# An antibody against a pentapeptide repeat protein

The surface we are looking at is a short helix flanked by loops, with exposed methionine and phenylalanine side chains and several arginines nearby. It belongs to our target, a pentapeptide repeat-containing protein from Gammaproteobacteria, and an antibody Fv covers it. Every structure and binding effect here is predicted rather than measured.

The target, possibly one domain of the protein: SDLAGGDFRGLDLRLLDAARVDFSDAYFRGADLRGVDLREARLEGASLAHAQISGTYFPLRLAPDEIRMSVNFGTRLRYLPEP

The starting antibody: VH: EVKLEESGGGLVQPGGSMKLSCAASGFDFSRYPMDWVRQSPEKGLEWVAEIDTKAYNYAIHYAESVKGRFTVSRDDSKSSVYLQMNSLRAEDTGIYYCSGYVLYYWGQGTLVTVSA VL: QVVLTQSPGIMSASPGEKVTITCSASSSVDFVYWFQQKPGTSPKLWIYSTSDLKSGVPARFRGSGSGTSYSLTISRMEAEDAATYYCQQIDEHPITFGGGTKLEIK

The predicted pose of the binder on its target:
């Protein structure tokens, strides 16, 4: 489904089924994403400021440092360039 | 302790060239984009350029006011970022700051004066 | 590009007064940074990610806002708070700053 630009700030999303969901440019500030499987979601441009991400599975093209910067500062997630 | 130390500023004539350097320590320099920001009384704080990491192919962005005249580069082995400034104009006068770790850390700046 | 407009440009406050400085964005951003600058020194990051105080910043400072409207608040003005404050967005390039608010004591 298409949830691009969506506002999920502060929500408890621990039971979210994120398979094939488009979260491009979405706002997850303060959201609880613990244990959520985001590997098949689209997250380019999404922001994770202060999100709880323990045990969260991210798409492989999102570098760990990019995720950390977004959690710490709120920067928009960027995928690594394709090989 | 994080340190960013700019150098290379000074007096230069309009149309001239100058290269600024910034040496960083105290954080993992190669993992973060680096930025140049300048400040003048007339324009306040103005972002100038950004250079990304190797993982993002050292992607570069410039302010429109400097595009084509300035070149940003980095040397991860020396934890340094550089700004080559060509075709300098009076409006380029200002204090130039190096910034890193998502604009979290700032140096003390180096003064560039472009005057006849 | 995103234009940040700060208000007021200059203000004075007595010790103990509450101070509020605003930053208005021409289009929505997710967060702003705030910088404090005293004469003769570089800008110092004061508040990041809208509301997070940088280490060493007194607890009397508070950042808030969302979308196009952000503010920096000092609950009780102190003499050392006199400075110029700048907001900044890094949501999109070009990175932009507000024009600054000069805060004076008394």
């Amino acid at each position: 489904s298409d949830l691009a630009g969506g506002d999920f700030r502060g929500l408890d999303l621990r039971l979210l089924d994120a398979a094939r969901v488009d979260f491009s440019d979405a706002y997850f500030r303060g959201a609880d994403l613990r244990g959520v499987d985001l590997r098949e979601a689209r997250l380019e441009g999404a922001s994770l400021a202060h999100a709880q991400i323990s045990g969260t599975y991210f798409p492989l093209r999102l570098a760990p440092d990019e995720i950390r910067m977004s959690v710490n500062f709120g920067t928009r997630l960027r995928y690594l360039p394709e090989p | 302790e994080v340190k960013l130390e700019e150098s290379g500023g000074g007096l230069v004539q309009p149309g001239g060239s100058m290269k600024l350097s910034c040496a960083a320590s105290g954080f993992d320099f190669s993992r973060y984009p680096m930025d140049w920001v300048r400040q003048s009384p007339e324009k306040g704080l103005e972002w100038v350029a950004e250079i990304d990491t190797k993982a993002y192919n050292y992607a570069i962005h410039y302010a429109e006011s400097v595009k084509g005249r300035f070149t940003v580069s980095r040397d991860d082995s020396k934890s340094s970022v550089y700004l080559q400034m060509n075709s300098l104009r009076a409006e380029d006068t200002g204090i130039y700051y190096c910034s890193g770790y998502v604009l979290y850390y700032w140096g003390q700046g180096t003064l560039v004066t472009v005057s006849a | 590009q995103v234009v940040l407009t700060q208000s007021p440009g200059i203000m004075s406050a007595s010790p103990g007064e509450k101070v509020t400085i605003t930053c208005s964005a021409s289009s929505s951003v997710d967060f702003v940074y705030w910088f404090q600058q005293k004469p003769g020194t570089s800008p110092k990051l004061w508040i990041y990610s809208t509301s997070d105080l940088k280490s060493g910043v007194p607890a009397r400072f508070r950042g808030s806002g969302s979308g196009t409207s952000y503010s920096l608040t000092i609950s009780r003005m102190e003499a050392e708070d006199a400075a110029t404050y700048y907001c900044q967005q890094i949501d999109e390039h070009p990175i932009t700053f507000g024009g600054g608010t000069k805060l004076e004591i008394k």

HC and LC mark the antibody's heavy and light chains, each numbered sequentially. Each trial alters the parent sequence, the best design so far.

## The edges of the site

Our first trial combines HC N57->G, LC D30->N and LC D52->N. The modelled interaction gets much weaker. In the parent sequence, LC D30 in CDR-L1 forms a salt bridge with target R9, LC D52 hydrogen-bonds to target H50, and HC N57 only grazes target P81. Losing negative charge may matter, but the variant cannot be placed reliably, so its contacts are unknown.

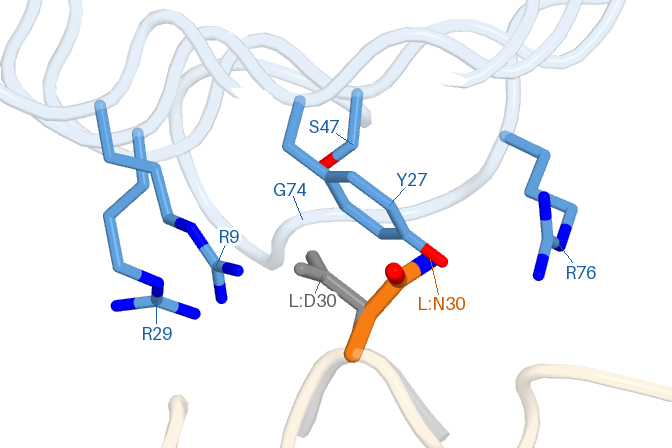
LC D30->N on the parent pose near target R9, Y27 and S47, with the old side chain gray, the new orange and target residues blue. In every panel, a dashed line is a polar contact in that particular model; the discussion ignores those that don't recur across predictions.

Next come HC Y56->G and HC Y101->M, which greatly weaken the modelled interaction. HC Y56 in CDR-H2 had hydrogen-bonded to target E66 and rested against R78, L80 and P81, while HC Y101 in CDR-H3 met target F73. No dependable pose emerges, plausibly because both aromatic surfaces are gone.

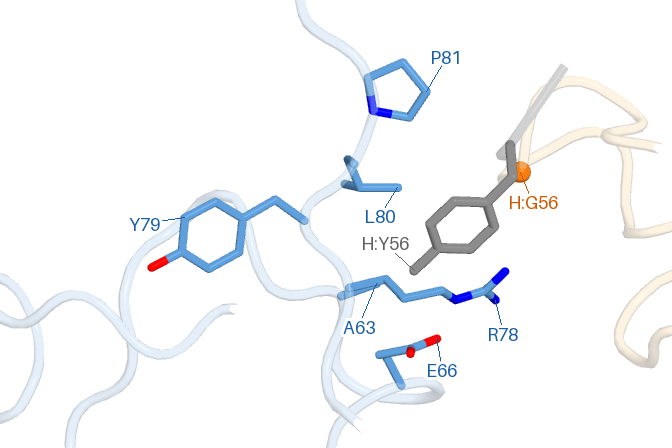
HC Y56->G on the parent pose, near target E66, R78 and L80.

## Around target R78

With HC D52->L alone, the modelled interaction gets stronger. This CDR-H2 aspartate had formed a salt bridge with target R78. Leucine lies against that arginine instead, and HC E50 takes over the bridge. Arginine has a hydrocarbon stem as well as a charged tip, and this arrangement probably serves both. We carry the leucine forward.

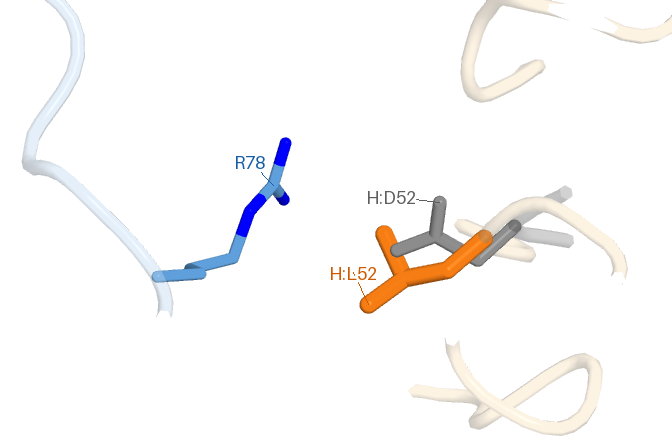
HC D52->L beside target R78.

Now take HC Y56->H with LC Y33->V: the modelled interaction becomes far weaker. The HC tyrosine had bonded to target E66 and the R78 backbone, whereas the CDR-L1 tyrosine only brushed target F73. That casts suspicion on the histidine, but the changes come together and the new pose is uncertain.

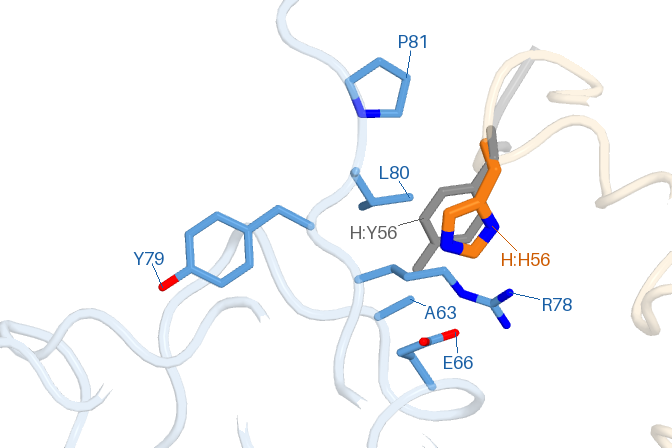
HC Y56->H on the parent pose, beside target E66 and R78 to P81.

HC Y56->I, tried by itself, makes the modelled interaction much weaker. Isoleucine is hydrophobic but has neither the hydroxyl for those hydrogen bonds nor the flat ring that lay along target R78, Y79 and L80. No reliable pose results, suggesting that hydrophobicity is not enough here.

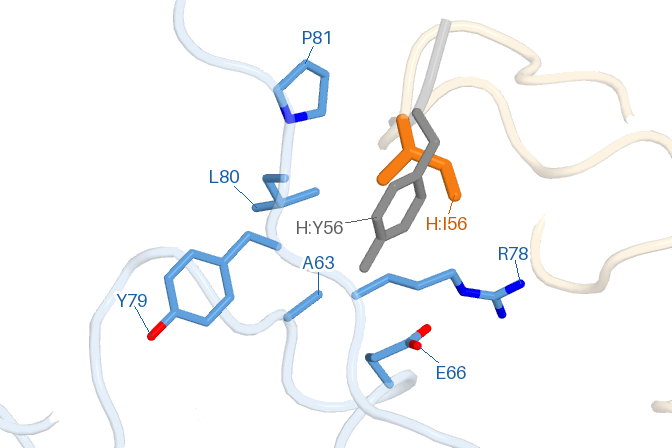
HC Y56->I on the parent pose, near target E66, R78 and Y79.

## The helix and its neighbouring loops

Pairing LC F31->I with LC D91->P strengthens the modelled interaction. In CDR-L1, phenylalanine against target F73 and G74 gives way to isoleucine against A49. In CDR-L3, proline gives up a salt bridge and backbone hydrogen bond with target R76 and nestles against Y27 and R76. LC E92 also gains a hydrogen bond to target Y27. Better fit may outweigh the lost polar contacts, though we cannot credit either change alone. Both join the parent sequence.

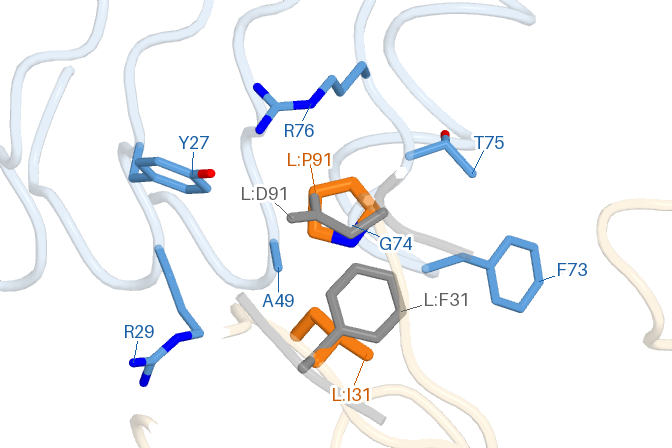
LC F31->I and LC D91->P among target Y27, A49, F73 and R76.

HC P33->S together with LC S49->N gives a weaker modelled interaction. The CDR-H1 proline had leaned on target M69, while serine merely skims R78. In CDR-L2, asparagine keeps serine's contacts with target H50 and the N72 backbone and adds F73. The lost methionine contact therefore seems the likelier cost.

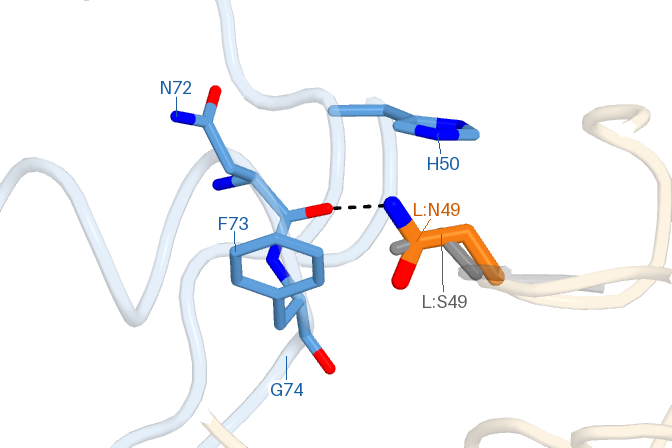
LC S49->N near target H50, N72 and F73.

The next trial brings HC R31->T, HC E50->K and LC S51->T, and the modelled interaction weakens. The HC changes remove the salt bridges to target D65 and R78 respectively, and lysine puts a positive charge near that arginine. The LC change loses only a faint touch on target H50, so charge pairing is the probable explanation.

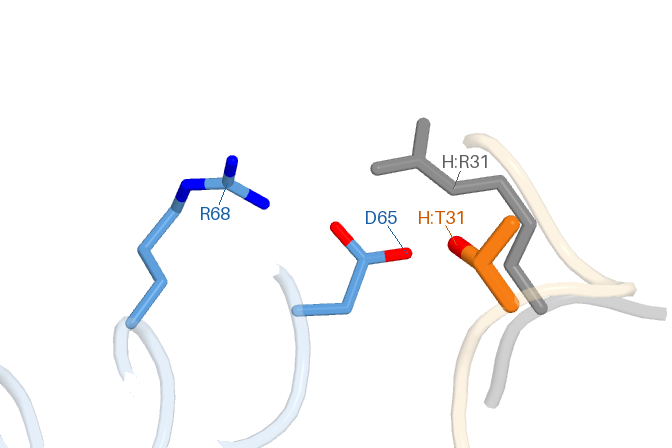
HC R31->T near target D65 and R68.

With HC A55->E, LC Y48->I and LC S49->T, the modelled interaction is far weaker. The glutamate gains a salt bridge to target R78, but the antibody shifts. Framework position LC 48 moves from target F73 to L60, and LC 49 leaves target H50 and N72 for F58. The new bridge apparently cannot make up for that displacement.

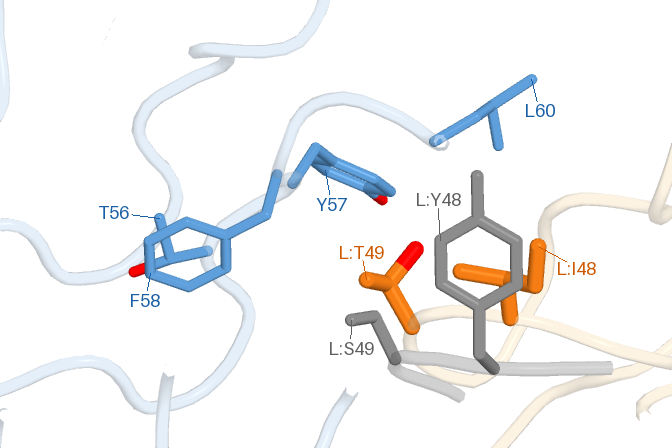
LC S49->T and LC Y48->I near target F58 and L60, with the old binder overlaid on the new pose.

## The outer loop contacts

We turn to HC Y56->L alone, and the modelled interaction gets much weaker. Leucine still touches target R78 but loses the hydrogen bond to its backbone and the contacts with Y79, L80 and P81. As with isoleucine, an aliphatic side chain seems unable to replace tyrosine's ring and hydroxyl.

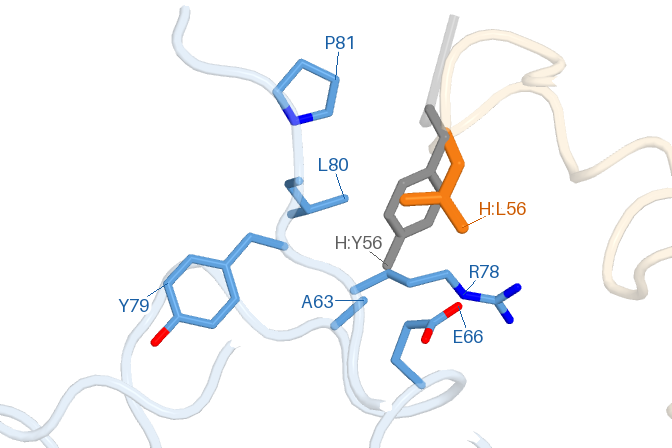
HC Y56->L beside target R78, Y79, L80 and P81.

Another single change, LC D30->T, sharply weakens the modelled interaction. In this parent sequence the aspartate forms salt bridges with target R9 and R29 and sits against Y27. The variant has no trustworthy pose, but threonine is neutral, so we can infer that these arginines favor an acidic partner.

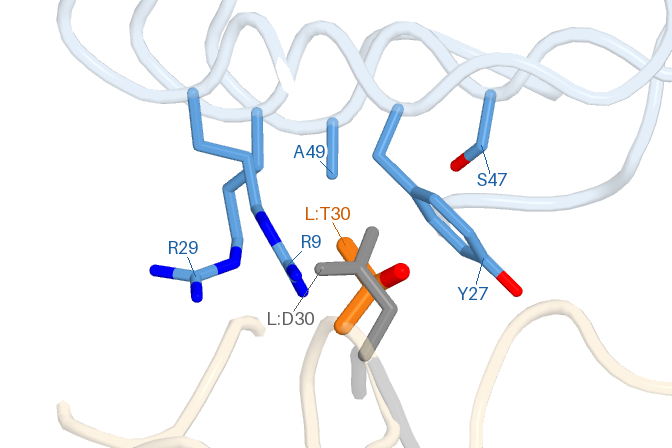
LC D30->T on the parent pose, near target R9, Y27 and R29.

Combining HC Y56->H, LC Y48->R and LC S49->D leaves the modelled interaction weaker. Histidine keeps the bond to the target R78 backbone, but its packing shrinks to L80. Arginine trades target F73 for a bond to the N72 backbone, and aspartate bonds to target H50. These polar contacts probably fail to repay the lost aromatic packing.

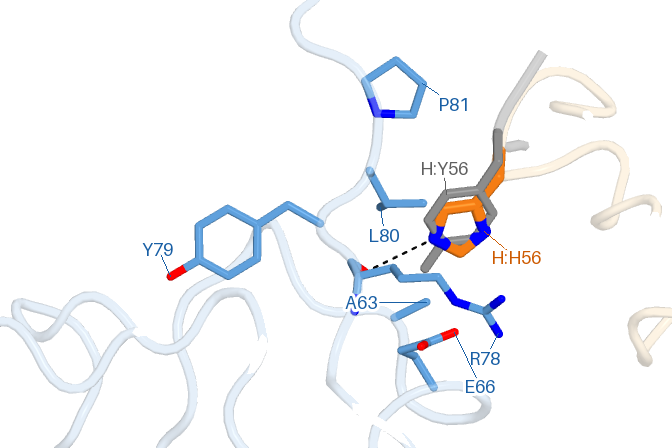
HC Y56->H near target E66, R78 and L80.

## The light-chain side

Now consider HC A55->P, LC S49->I and LC P91->D. The modelled interaction grows stronger. Isoleucine gives up serine's bond to the target N72 backbone but spreads across A49, H50 and F73. The restored aspartate recovers its salt bridge and backbone bond with target R76 and hydrogen-bonds to Y27. The HC proline, like alanine, hardly reaches target L80 and P81. The contacts point toward the LC changes without proving it, and all three are kept.

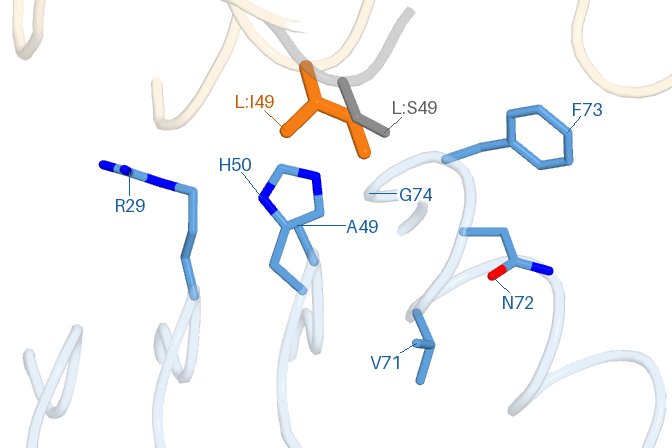
LC S49->I among target A49, H50 and F73.

LC I49->S with LC I90->R weakens the modelled interaction. Serine replaces isoleucine's broad contact with a hydrogen bond to the target F73 backbone, and in CDR-L3 arginine scarcely meets target T75, where isoleucine had rested. Both changes give up nonpolar packing, so either could be responsible.

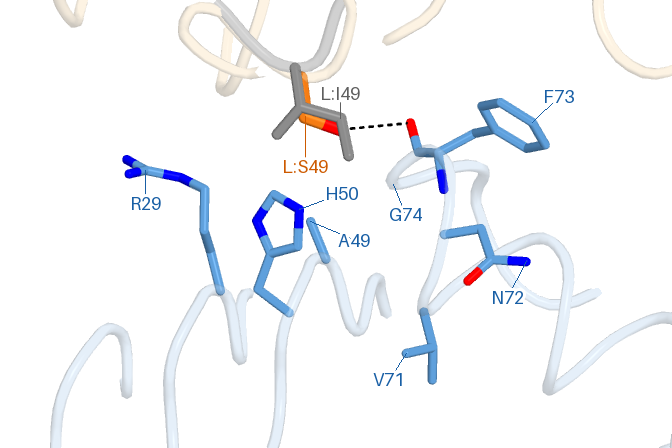
LC I49->S near target A49, H50 and F73.

After HC R31->K and LC D30->A, the modelled interaction is much weaker. Lysine, though still positive, loses the salt bridge to target D65. Alanine stays against target Y27 but loses the bridges to R9 and R29 and the hydrogen bond to S47. This fits a need for aspartate at LC 30, although the lysine may contribute.

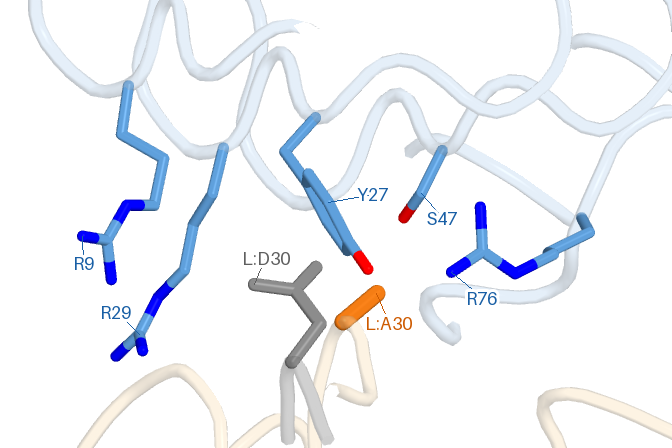
LC D30->A near target R9, Y27, R29 and S47.

## The whole interface

The best design carries HC D52->L, HC A55->P, LC F31->I and LC S49->I, with LC 91 back at its original aspartate. Its modelled interaction is much stronger than the starting antibody's, and its interface is predicted with confidence.

Its sequence: VH: EVKLEESGGGLVQPGGSMKLSCAASGFDFSRYPMDWVRQSPEKGLEWVAEILTKPYNYAIHYAESVKGRFTVSRDDSKSSVYLQMNSLRAEDTGIYYCSGYVLYYWGQGTLVTVSA VL: QVVLTQSPGIMSASPGEKVTITCSASSSVDIVYWFQQKPGTSPKLWIYITSDLKSGVPARFRGSGSGTSYSLTISRMEAEDAATYYCQQIDEHPITFGGGTKLEIK

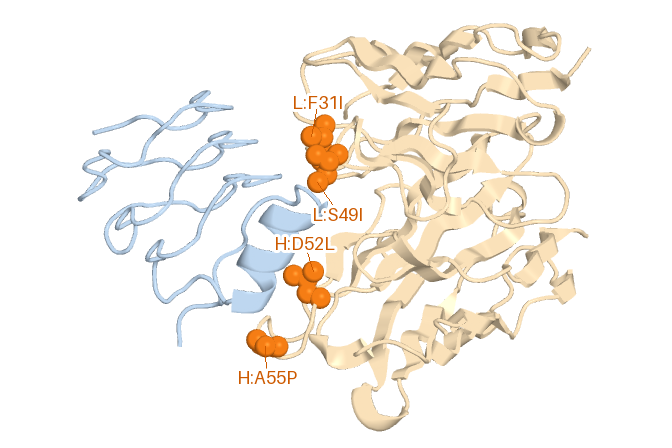
The final complex, with the target pale blue, the binder pale orange and side chains that differ from the start as orange spheres.

So what does this target want? At the centre, the predictions favor nonpolar and aromatic cover: HC Y32, P33 and V102 over target M69, and HC Y101, V102 and Y104 with LC Y48 and I49 around target F73. LC I31 and I90 extend that cover to target G74 and T75.

At the edges, they favor tyrosine at HC 56 and matched charges: LC D30 for target R9 and R29, HC R31 for target D65, and HC E50 for target R78, with leucine alongside at HC 52. LC D91 pairs with target R76, though proline there also appears in an improved design.

The clearest things to avoid, by these predictions, are replacing HC Y56 and neutralizing LC D30. Trading the central packing for polar contacts also looks unfavorable, although that evidence comes from combined changes.